# A minibinder against a putative glutathione S-transferase-related transmembrane protein

The target is a putative glutathione S-transferase-related transmembrane protein from Acidobacteriaceae, possibly just one domain of it.

Target sequence: MSTTQMQYAGAAAELAEEPLSIYISRTFRAPRQRVFEAWTRPEQMLKWRGPEGWEVLEAQSDSRPGGEHRVVVRGTPKPRSEADRPVEVTGASWGTYLDIEPYSLVRFTWRADWAPDEESVVTVRLSDSQDGGTLMDFTHDKFLTPQSAQGHNQGWSSAFNKLTKFLEG

Starting binder sequence: SEEERKEVEREIIGMIMAGADLDDDDEVPIELKSGKIVIVKMSDLPFNPKSSDDYKELFYGYNR

Backbone model:
Amino acid sequence: MSTTQMQYAGAAAELAEEPLSIYISRTFRAPRQRVFEAWTRPEQMLKWRGPEGWEVLEAQSDSRPGGEHRVVVRGTPKPRSEADRPVEVTGASWGTYLDIEPYSLVRFTWRADWAPDEESVVTVRLSDSQDGGTLMDFTHDKFLTPQSAQGHNQGWSSAFNKLTKFLEG
Amino acid sequence: SEEERKEVEREIIGMIMAGADLDDDDEVPIELKSGKIVIVKMSDLPFNPKSSDDYKELFYGYNR
């Protein structure tokens, strides 16, 4: 592991050596300014900041260092069997912005009511890609447990599918 | 133990709330606060909320 190739090993090492963090890389056919605005403008967060199949009910954001953010989502988690009825649930996440560099960096603390003892950190780095697009390097670290990281990896990954549709649709 | 079982249930609910898509045939490792790791076969979970009231009590009772 320690002598593994850094270009691919970095991704593999991240998954193998950092069970308390997640890393997601996505390319969007939109300039960095549009991607940055999707992360920082609450009216845009309403369109994508929840897992696929979940509705974003509320988004608030004072998008500056020290400012606060809050998102409320509502969903109907998959029942365990066909005999079970779907259950509608609401969840909230919130935190404080740590660093914001226009069009290139958004970093914030993150708490959720489904993991009340856990404060984690999201880092979004944006760089230019070909043809005017954007490469987003997303990291969410400082989870307390591997299962929290795993659950949030799935949630963010599906939310980024919505972000792609919002930016490219 | 009963305390460990409740902790496992809360962790599973938290994963689902975070957006995890857990199937009945999945085996999910859960690390408890004690550091103990329990492998949960989703089909074996004793908790089975069948109505919105049951799910709300499990989730919101945990968070209150």

All structures here are computed, so every effect on binding is a prediction, not a measurement.

## The first helix

Met15Leu in the binder makes the modelled interaction weaker. Methionine packs against the target's Gln147 and Gln150, whereas the shorter, branched leucine keeps Gln147 and misses Gln150. The binder's Ala18 also loses the target's Gly151, and although its Pro29 and Ile37 pick up the target's own Leu15, that apparently does not compensate. The starting design remains the current lead.

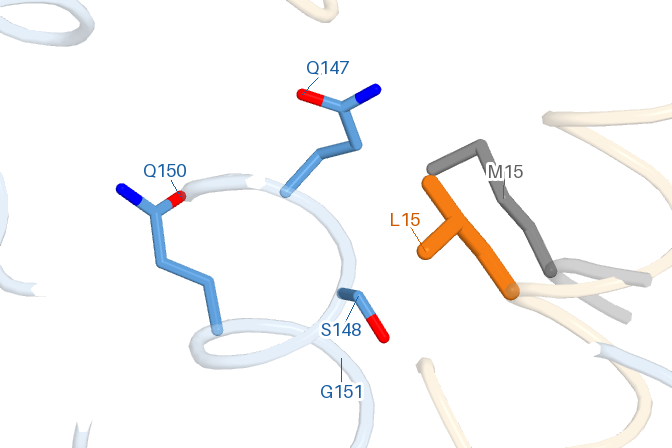
Met15Leu near target Gln147, Gln150 and Gly151, with the old side chain in gray, the new one in orange and target residues in blue. Throughout, dashed lines are the polar contacts of just the one model drawn; the text counts only contacts that most of the models share.

With Gly14Trp and Ala18Thr together, the modelled interaction is far weaker. In the current lead, Gly14 just grazes the target's Trp114, and Ala18 sits against its Trp114, Gly151 and His152. The variant cannot be placed reliably on the target. Crowding is plausible, since both small residues grow, but either mutation could be responsible.

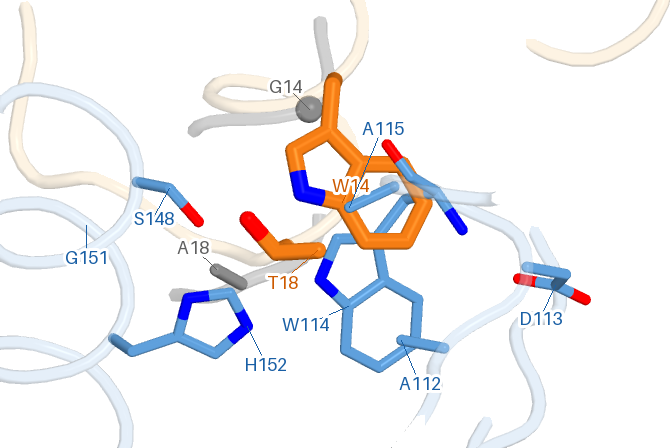
Gly14Trp and Ala18Thr laid onto the earlier design's pose, near target Trp114, Gly151 and His152.

## The second helix and the target strand at Thr90

Ser52Glu strengthens the modelled interaction. Serine only brushes the target's Val87, while glutamate packs on its Val89 and hydrogen-bonds to Thr90, including the backbone. The binder's Lys56 also gains a hydrogen bond to that backbone and a salt bridge to the target's Asp113. The longer side chain probably helps by reaching a strand that serine cannot, and this variant becomes the current lead.

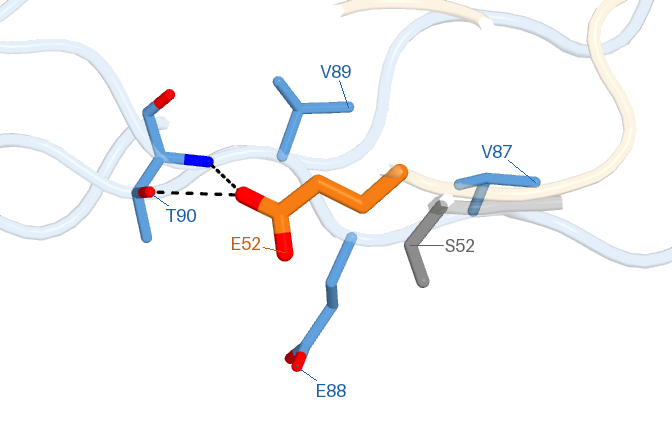
Ser52Glu beside target Val87, Val89 and Thr90, with the old binder laid onto the new pose.

One turn along the helix, Lys56Asn gives a weaker modelled interaction. Asparagine is short and neutral, and it replaces lysine's bonds to the target's Thr90 and Asp113 with no stable contact. The binder's Glu52 loses a hydrogen bond to Thr90 as well, which suggests that the two positions support each other. Lys56 stays.

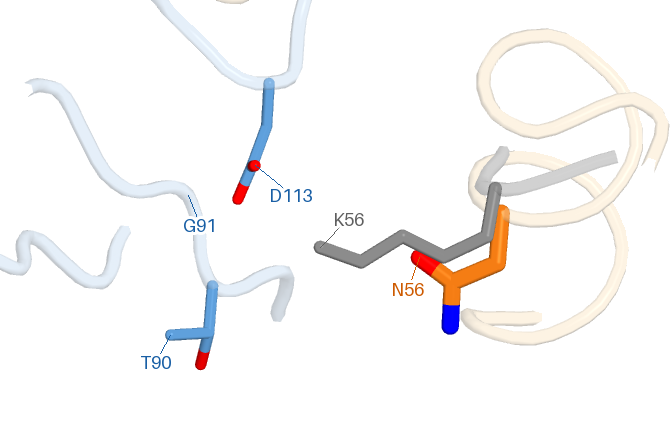
Lys56Asn near target Thr90, Gly91 and Asp113.

## Around target Trp114 and Gln147

When Lys6Arg and Met17Phe are introduced, the modelled interaction gets stronger. Binder position 6 has no lasting contact with either side chain. Phe17 packs on the target's Trp54, Val89 and Trp114, just as methionine does, while the binder's Asp21 gives up its salt bridge to the target's Lys78. A rigid aromatic ring may fit this hydrophobic patch better, though the pairing leaves that unproven. Both mutations enter the current lead.

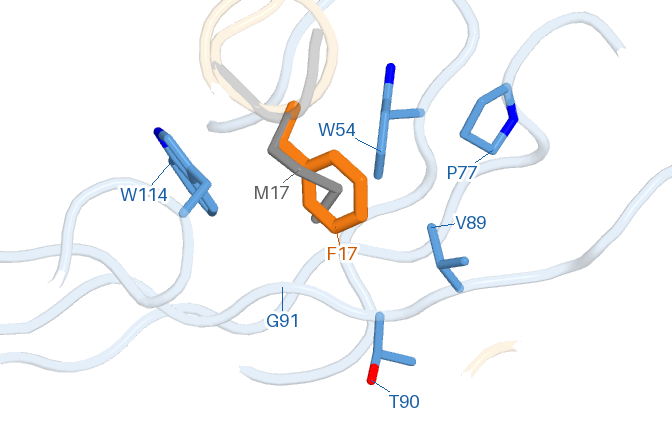
Met17Phe among target Trp54, Val89 and Trp114.

Ile30Pro leaves the modelled interaction much weaker. Ile30, in the binder's first strand, rests on the target's Gln147, and the next residue hydrogen-bonds to Gln147 through the backbone. With proline, no dependable bound arrangement emerges. Proline lacks an amide hydrogen and restricts the backbone, so it probably distorts the strand. The isoleucine is kept.

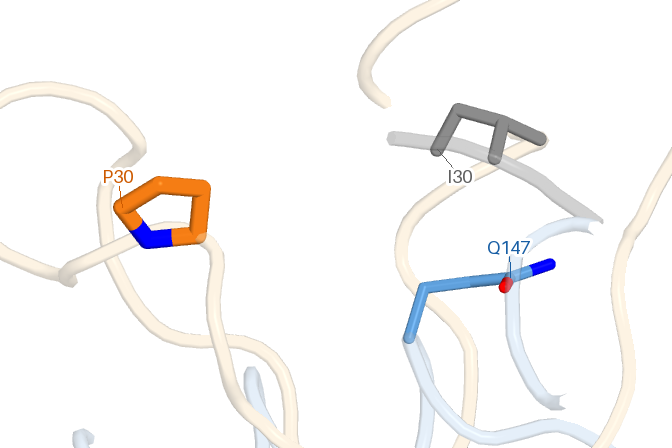
Ile30Pro laid onto the earlier design's pose, next to target Gln147.

Back in the first helix, Ile16Met weakens the modelled interaction. Isoleucine packs on the target's Pro77, but methionine loses that contact and merely skims its Trp54. The salt bridge from binder Lys56 to target Asp113 also disappears. The compact, branched isoleucine seems the better match for the proline ring, and it stays.

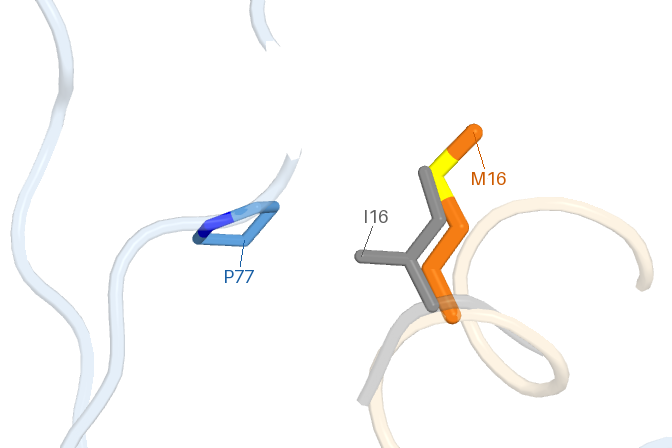
Ile16Met next to target Pro77.

The combination of Phe17Tyr, Ala18Gln, Glu31Met and Tyr60Phe produces a far weaker modelled interaction. Tyr17 and Gln18 keep their predecessors' packing partners, and Tyr17 adds a hydrogen bond to the target's Thr90 backbone. Met31 adds packing on the target's Leu15. Phe60 still packs on the target's Asp113 and Pro116 but, with no hydroxyl, loses the hydrogen bonding to Asp113.

Elsewhere, salt bridges to the target's Lys78 and Asp117 appear, while contacts with its Gly151, Gln154 and Arg80 are lost. Crowding at position 18 or the missing hydroxyl could contribute, but these mixed changes do not clearly explain so large a drop. None of the mutations is kept.

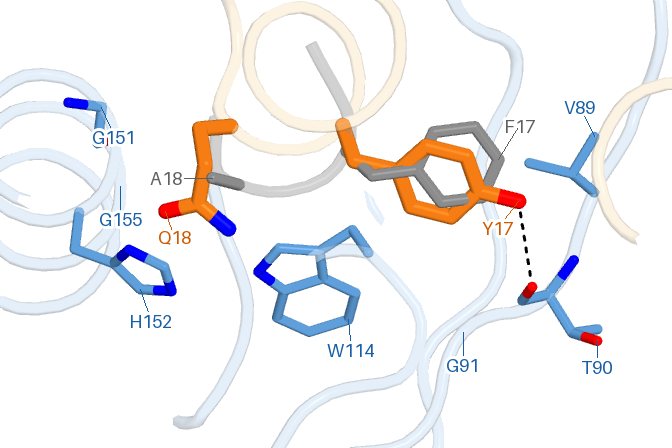
Phe17Tyr and Ala18Gln near target Val89, Thr90, Trp114, Gly151 and His152.

Pairing Gly14Gln with Glu31Leu weakens the modelled interaction sharply. In the current lead, Glu31 packs on the target's Pro146 and makes a backbone hydrogen bond to its Gln147, while Gly14 lies close to its Trp114. The variant has no trustworthy placement. This is the second such result with a larger residue at 14, hinting at little room there, although both variants carry another mutation. The pair is dropped.

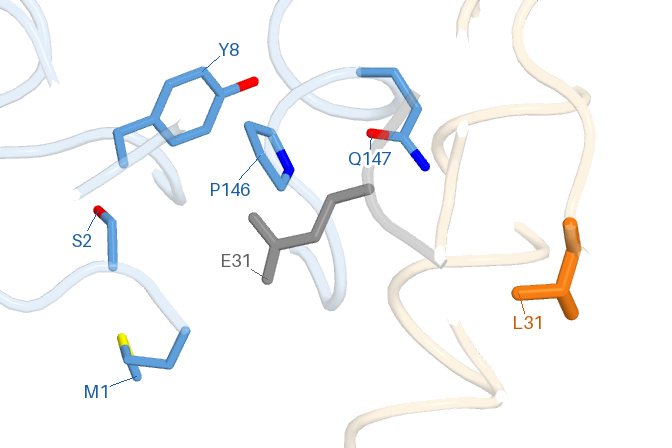
Glu31Leu laid onto the earlier design's pose, near target Tyr8, Pro146 and Gln147.

## Where the helices meet target Pro77 and Asp113

Ile16Met returns alongside Lys56Arg, and the modelled interaction is weaker than the current lead's. Met16 again gives up the target's Pro77. Arg56 keeps the salt bridge to the target's Asp113 but not the bond to its Thr90 backbone. The binder's Phe59 gains the target's Pro116, while its Leu45 and Tyr60 each lose a backbone hydrogen bond. Since Ile16Met is unfavorable alone, the arginine need not be at fault, but neither is adopted here.

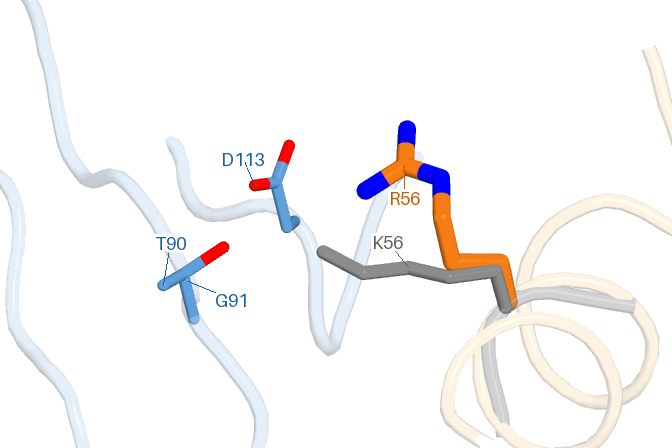
Lys56Arg near target Thr90, Gly91 and Asp113.

A much weaker modelled interaction follows from Ala18Gly and Leu45Ile, and both are discarded. Ala18 normally packs on the target's Trp114, Gly151 and His152, and Leu45, in a binder loop, makes a backbone hydrogen bond to its Arg80. The variant's position on the target is uncertain. Glycine removes the packing methyl group and tends to loosen helices, which makes it a reasonable suspect, though Ile45 cannot be excluded.

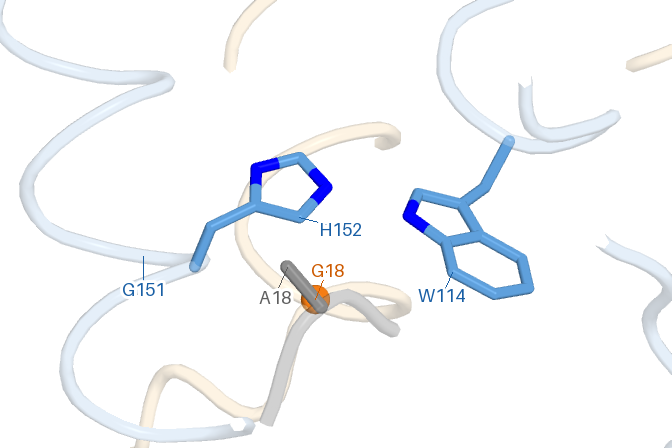
Ala18Gly near target Trp114, Gly151 and His152.

For Phe17Ser with Tyr60Trp, the modelled interaction gets far weaker, and no convincing complex forms. Serine is too small and polar to replace phenylalanine's packing on the target's Trp54, Val89 and Trp114. Tryptophan is bulkier than Tyr60 and lacks its hydroxyl, so it may fit poorly by the target's Asp113. Either could explain the result, and the current lead stands.

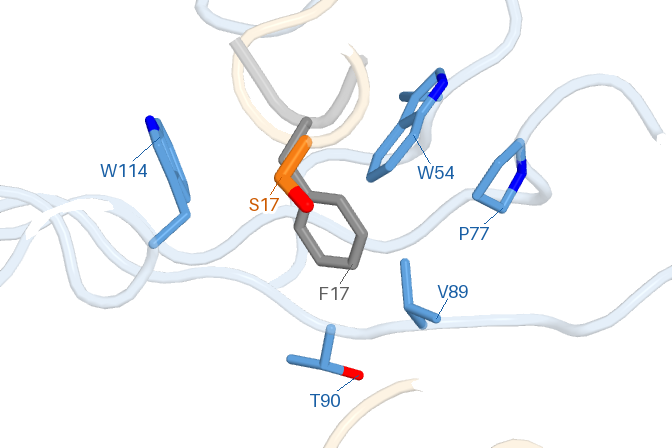
Phe17Ser among target Trp54, Val89 and Trp114.

## The target loop from Pro77 to Asp84

Asp24Gln and Phe47Trp, both in binder loops, make the modelled interaction weaker. Asp24 lightly touches the target's Lys78 and Arg80, and Gln24 is just as tentative against its Arg80 and Ser81. Trp47 turns a glancing contact with Arg80 into a backbone hydrogen bond, but the binder's Met42 loses its own, while Asp21 regains target Lys78. Removing an acid beside this basic stretch may cost something, but the contacts do not settle it. Neither mutation is retained.

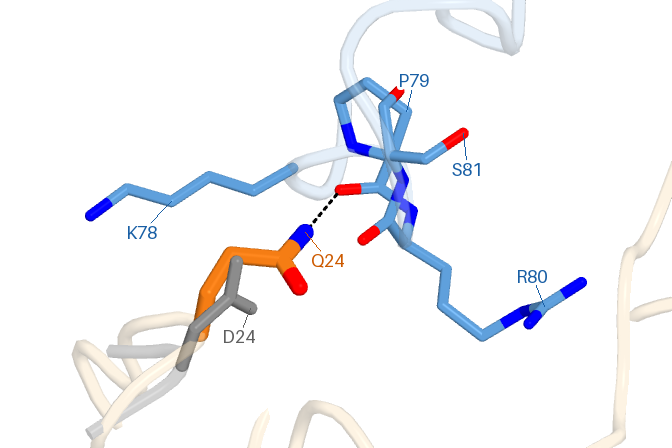
Asp24Gln beside target Lys78, Arg80 and Ser81.

Making Ile16Leu, Phe17Leu, Leu45Lys and Ser51Asn at once weakens the modelled interaction greatly. The original residues meet the target at Pro77, the Trp114 patch, Arg80 and, faintly, Val87, respectively. No reliable complex is predicted, so the new contacts cannot be read. Poorer hydrophobic fit and a positive charge near Arg80 are both possible causes. The current lead is unchanged.

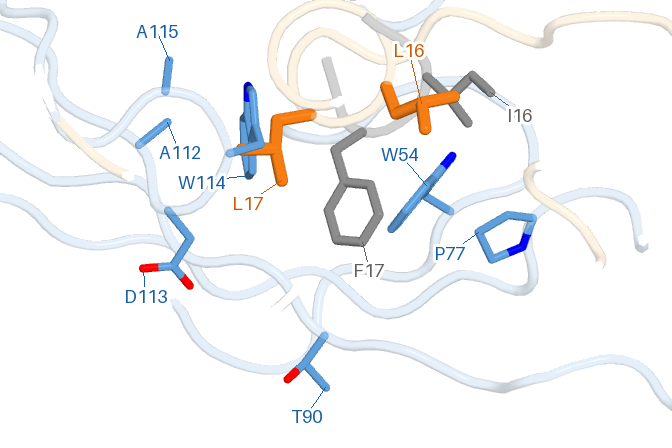
Ile16Leu and Phe17Leu laid onto the earlier design's pose, near target Trp54, Pro77 and Trp114.

With Ile16Val, Phe17Leu, Asp24Tyr and Leu45Val, the modelled interaction is also far weaker. Val16 hardly reaches the target's Pro77, and Leu17 packs on its Pro77 and Trp114 but loses Trp54 and Val89. Tyr24 adds packing on the target's Arg80 and Ser81, and Val45 preserves the backbone bond to Arg80. Other contacts come and go, but a fair inference is that the smaller residues at 16 and 17 underfill the hydrophobic patch. The set is not carried forward.

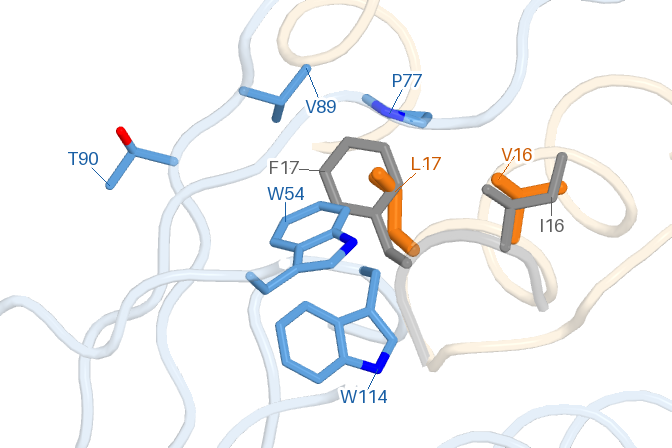
Ile16Val and Phe17Leu near target Trp54, Pro77, Val89 and Trp114.

## The binder's strands and flanking loops

Asp21Gln, Glu31Leu, Asn48His and Lys56Arg together make the modelled interaction stronger. Gln21 preserves the backbone hydrogen bond to the target's Gln154. Leu31 keeps the target's Pro146 and Gln147 and adds its Leu15, a natural partner for a hydrophobic side chain. His48 retains a hydrogen bond to the target's Asp84 and packs there instead of on Arg80. Arg56 only grazes the target's Thr90 and Asp113, so firm bonds from this position are evidently not essential in this setting.

The binder's Lys33 and Phe59 gain the target's Asp117 and Asp113, respectively, while Met42 and Leu45 release Arg80 and Lys50 releases Asp84. No single mutation can take the credit, and all four join the current lead. That leucine is tolerated here points toward Gly14Gln as the problem in the earlier pair.

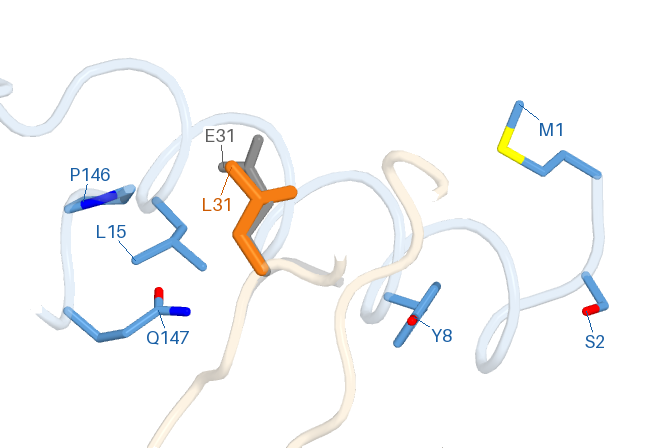
Glu31Leu near target Leu15, Pro146 and Gln147.

Asp24Glu leaves the modelled interaction essentially unchanged. In the current lead, Asp24 now forms salt bridges with the target's Lys78 and Arg80, whereas glutamate only brushes Arg80. These pairings seem to contribute little, as is common for charges on loops, or perhaps keeping the negative charge is enough. Asp24 remains.

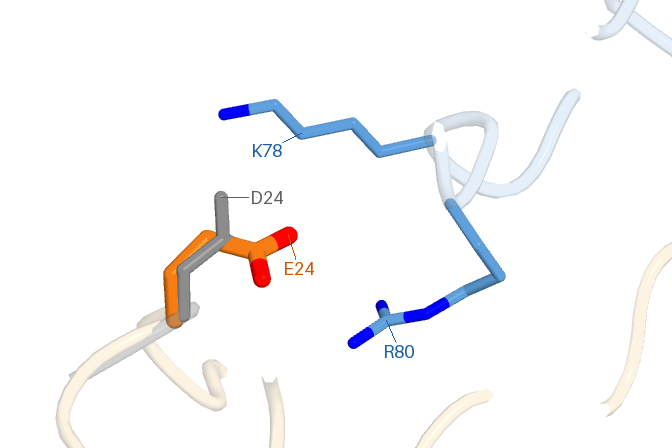
Asp24Glu beside target Lys78 and Arg80.

Under Met15Ser, Gly19Leu, Gln21Leu and Ile37Trp, the modelled interaction becomes much weaker. In the current lead, Met15 packs on the target's Gln147, Gln150 and Gly151, Gly19 lies near its Gly151 and Gly155, and Gln21 bonds to its Gln154. Ile37, in the binder's second strand, rests on the target's Ala12 and Leu15. The variant finds no credible placement, perhaps because serine removes packing while leucine at 19 and tryptophan add bulk. It is set aside.

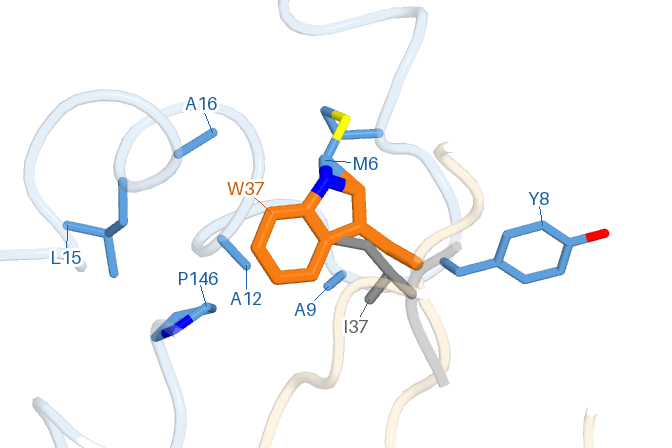
Ile37Trp near target Tyr8, Ala12 and Leu15.

## The whole interface

The best design carries Lys6Arg, Met17Phe, Asp21Gln, Glu31Leu, Asn48His, Ser52Glu and Lys56Arg. Its modelled interaction is far stronger than that of the starting design, and its interface is predicted with confidence.

Final binder sequence: SEEERREVEREIIGMIFAGAQLDDDDEVPILLKSGKIVIVKMSDLPFHPKSEDDYRELFYGYNR

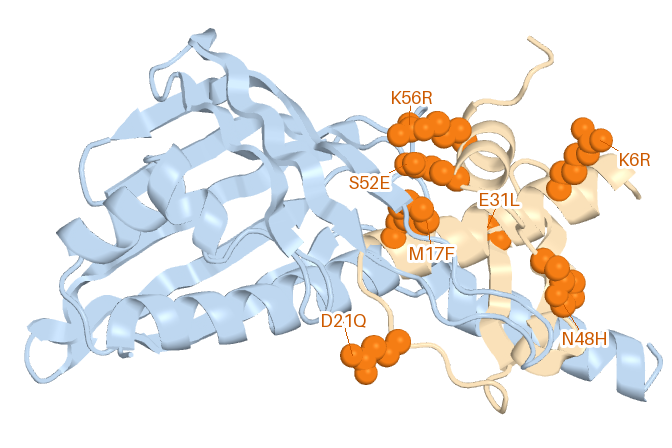
The final complex, with the target in pale blue, the binder in pale orange and side chains that differ from the start as orange spheres.

The predictions favor a closely fitted first helix, with a large hydrophobic residue, preferably phenylalanine, at binder position 17 against the target's Trp54, Val89 and Trp114. Around it they prefer a long methionine at 15, isoleucine at 16, and small residues at 14, 18 and 19, although those small residues are only tested in combinations.

On the second helix, the clearest predicted gain comes from Glu52 reaching the target's Val89 and Thr90. The binder's aromatic Tyr55, Phe59 and Tyr60 cover the target from Val87 and Val89 across to Asp113 and Pro116, and a long basic residue at 56 appears preferable to asparagine. In the binder's strands, the favored arrangement has hydrophobic Ile30, Leu31 and Ile37 against the target's Gln147, Pro146 and Leu15, with the backbone bond to Gln147 intact.

The predictions argue against proline in the first strand, added bulk at 14 or 18, and small replacements at 15 to 17. They give little reason to sacrifice that packing for extra contacts with the target's Lys78 and Arg80, which come and go without tracking the outcome.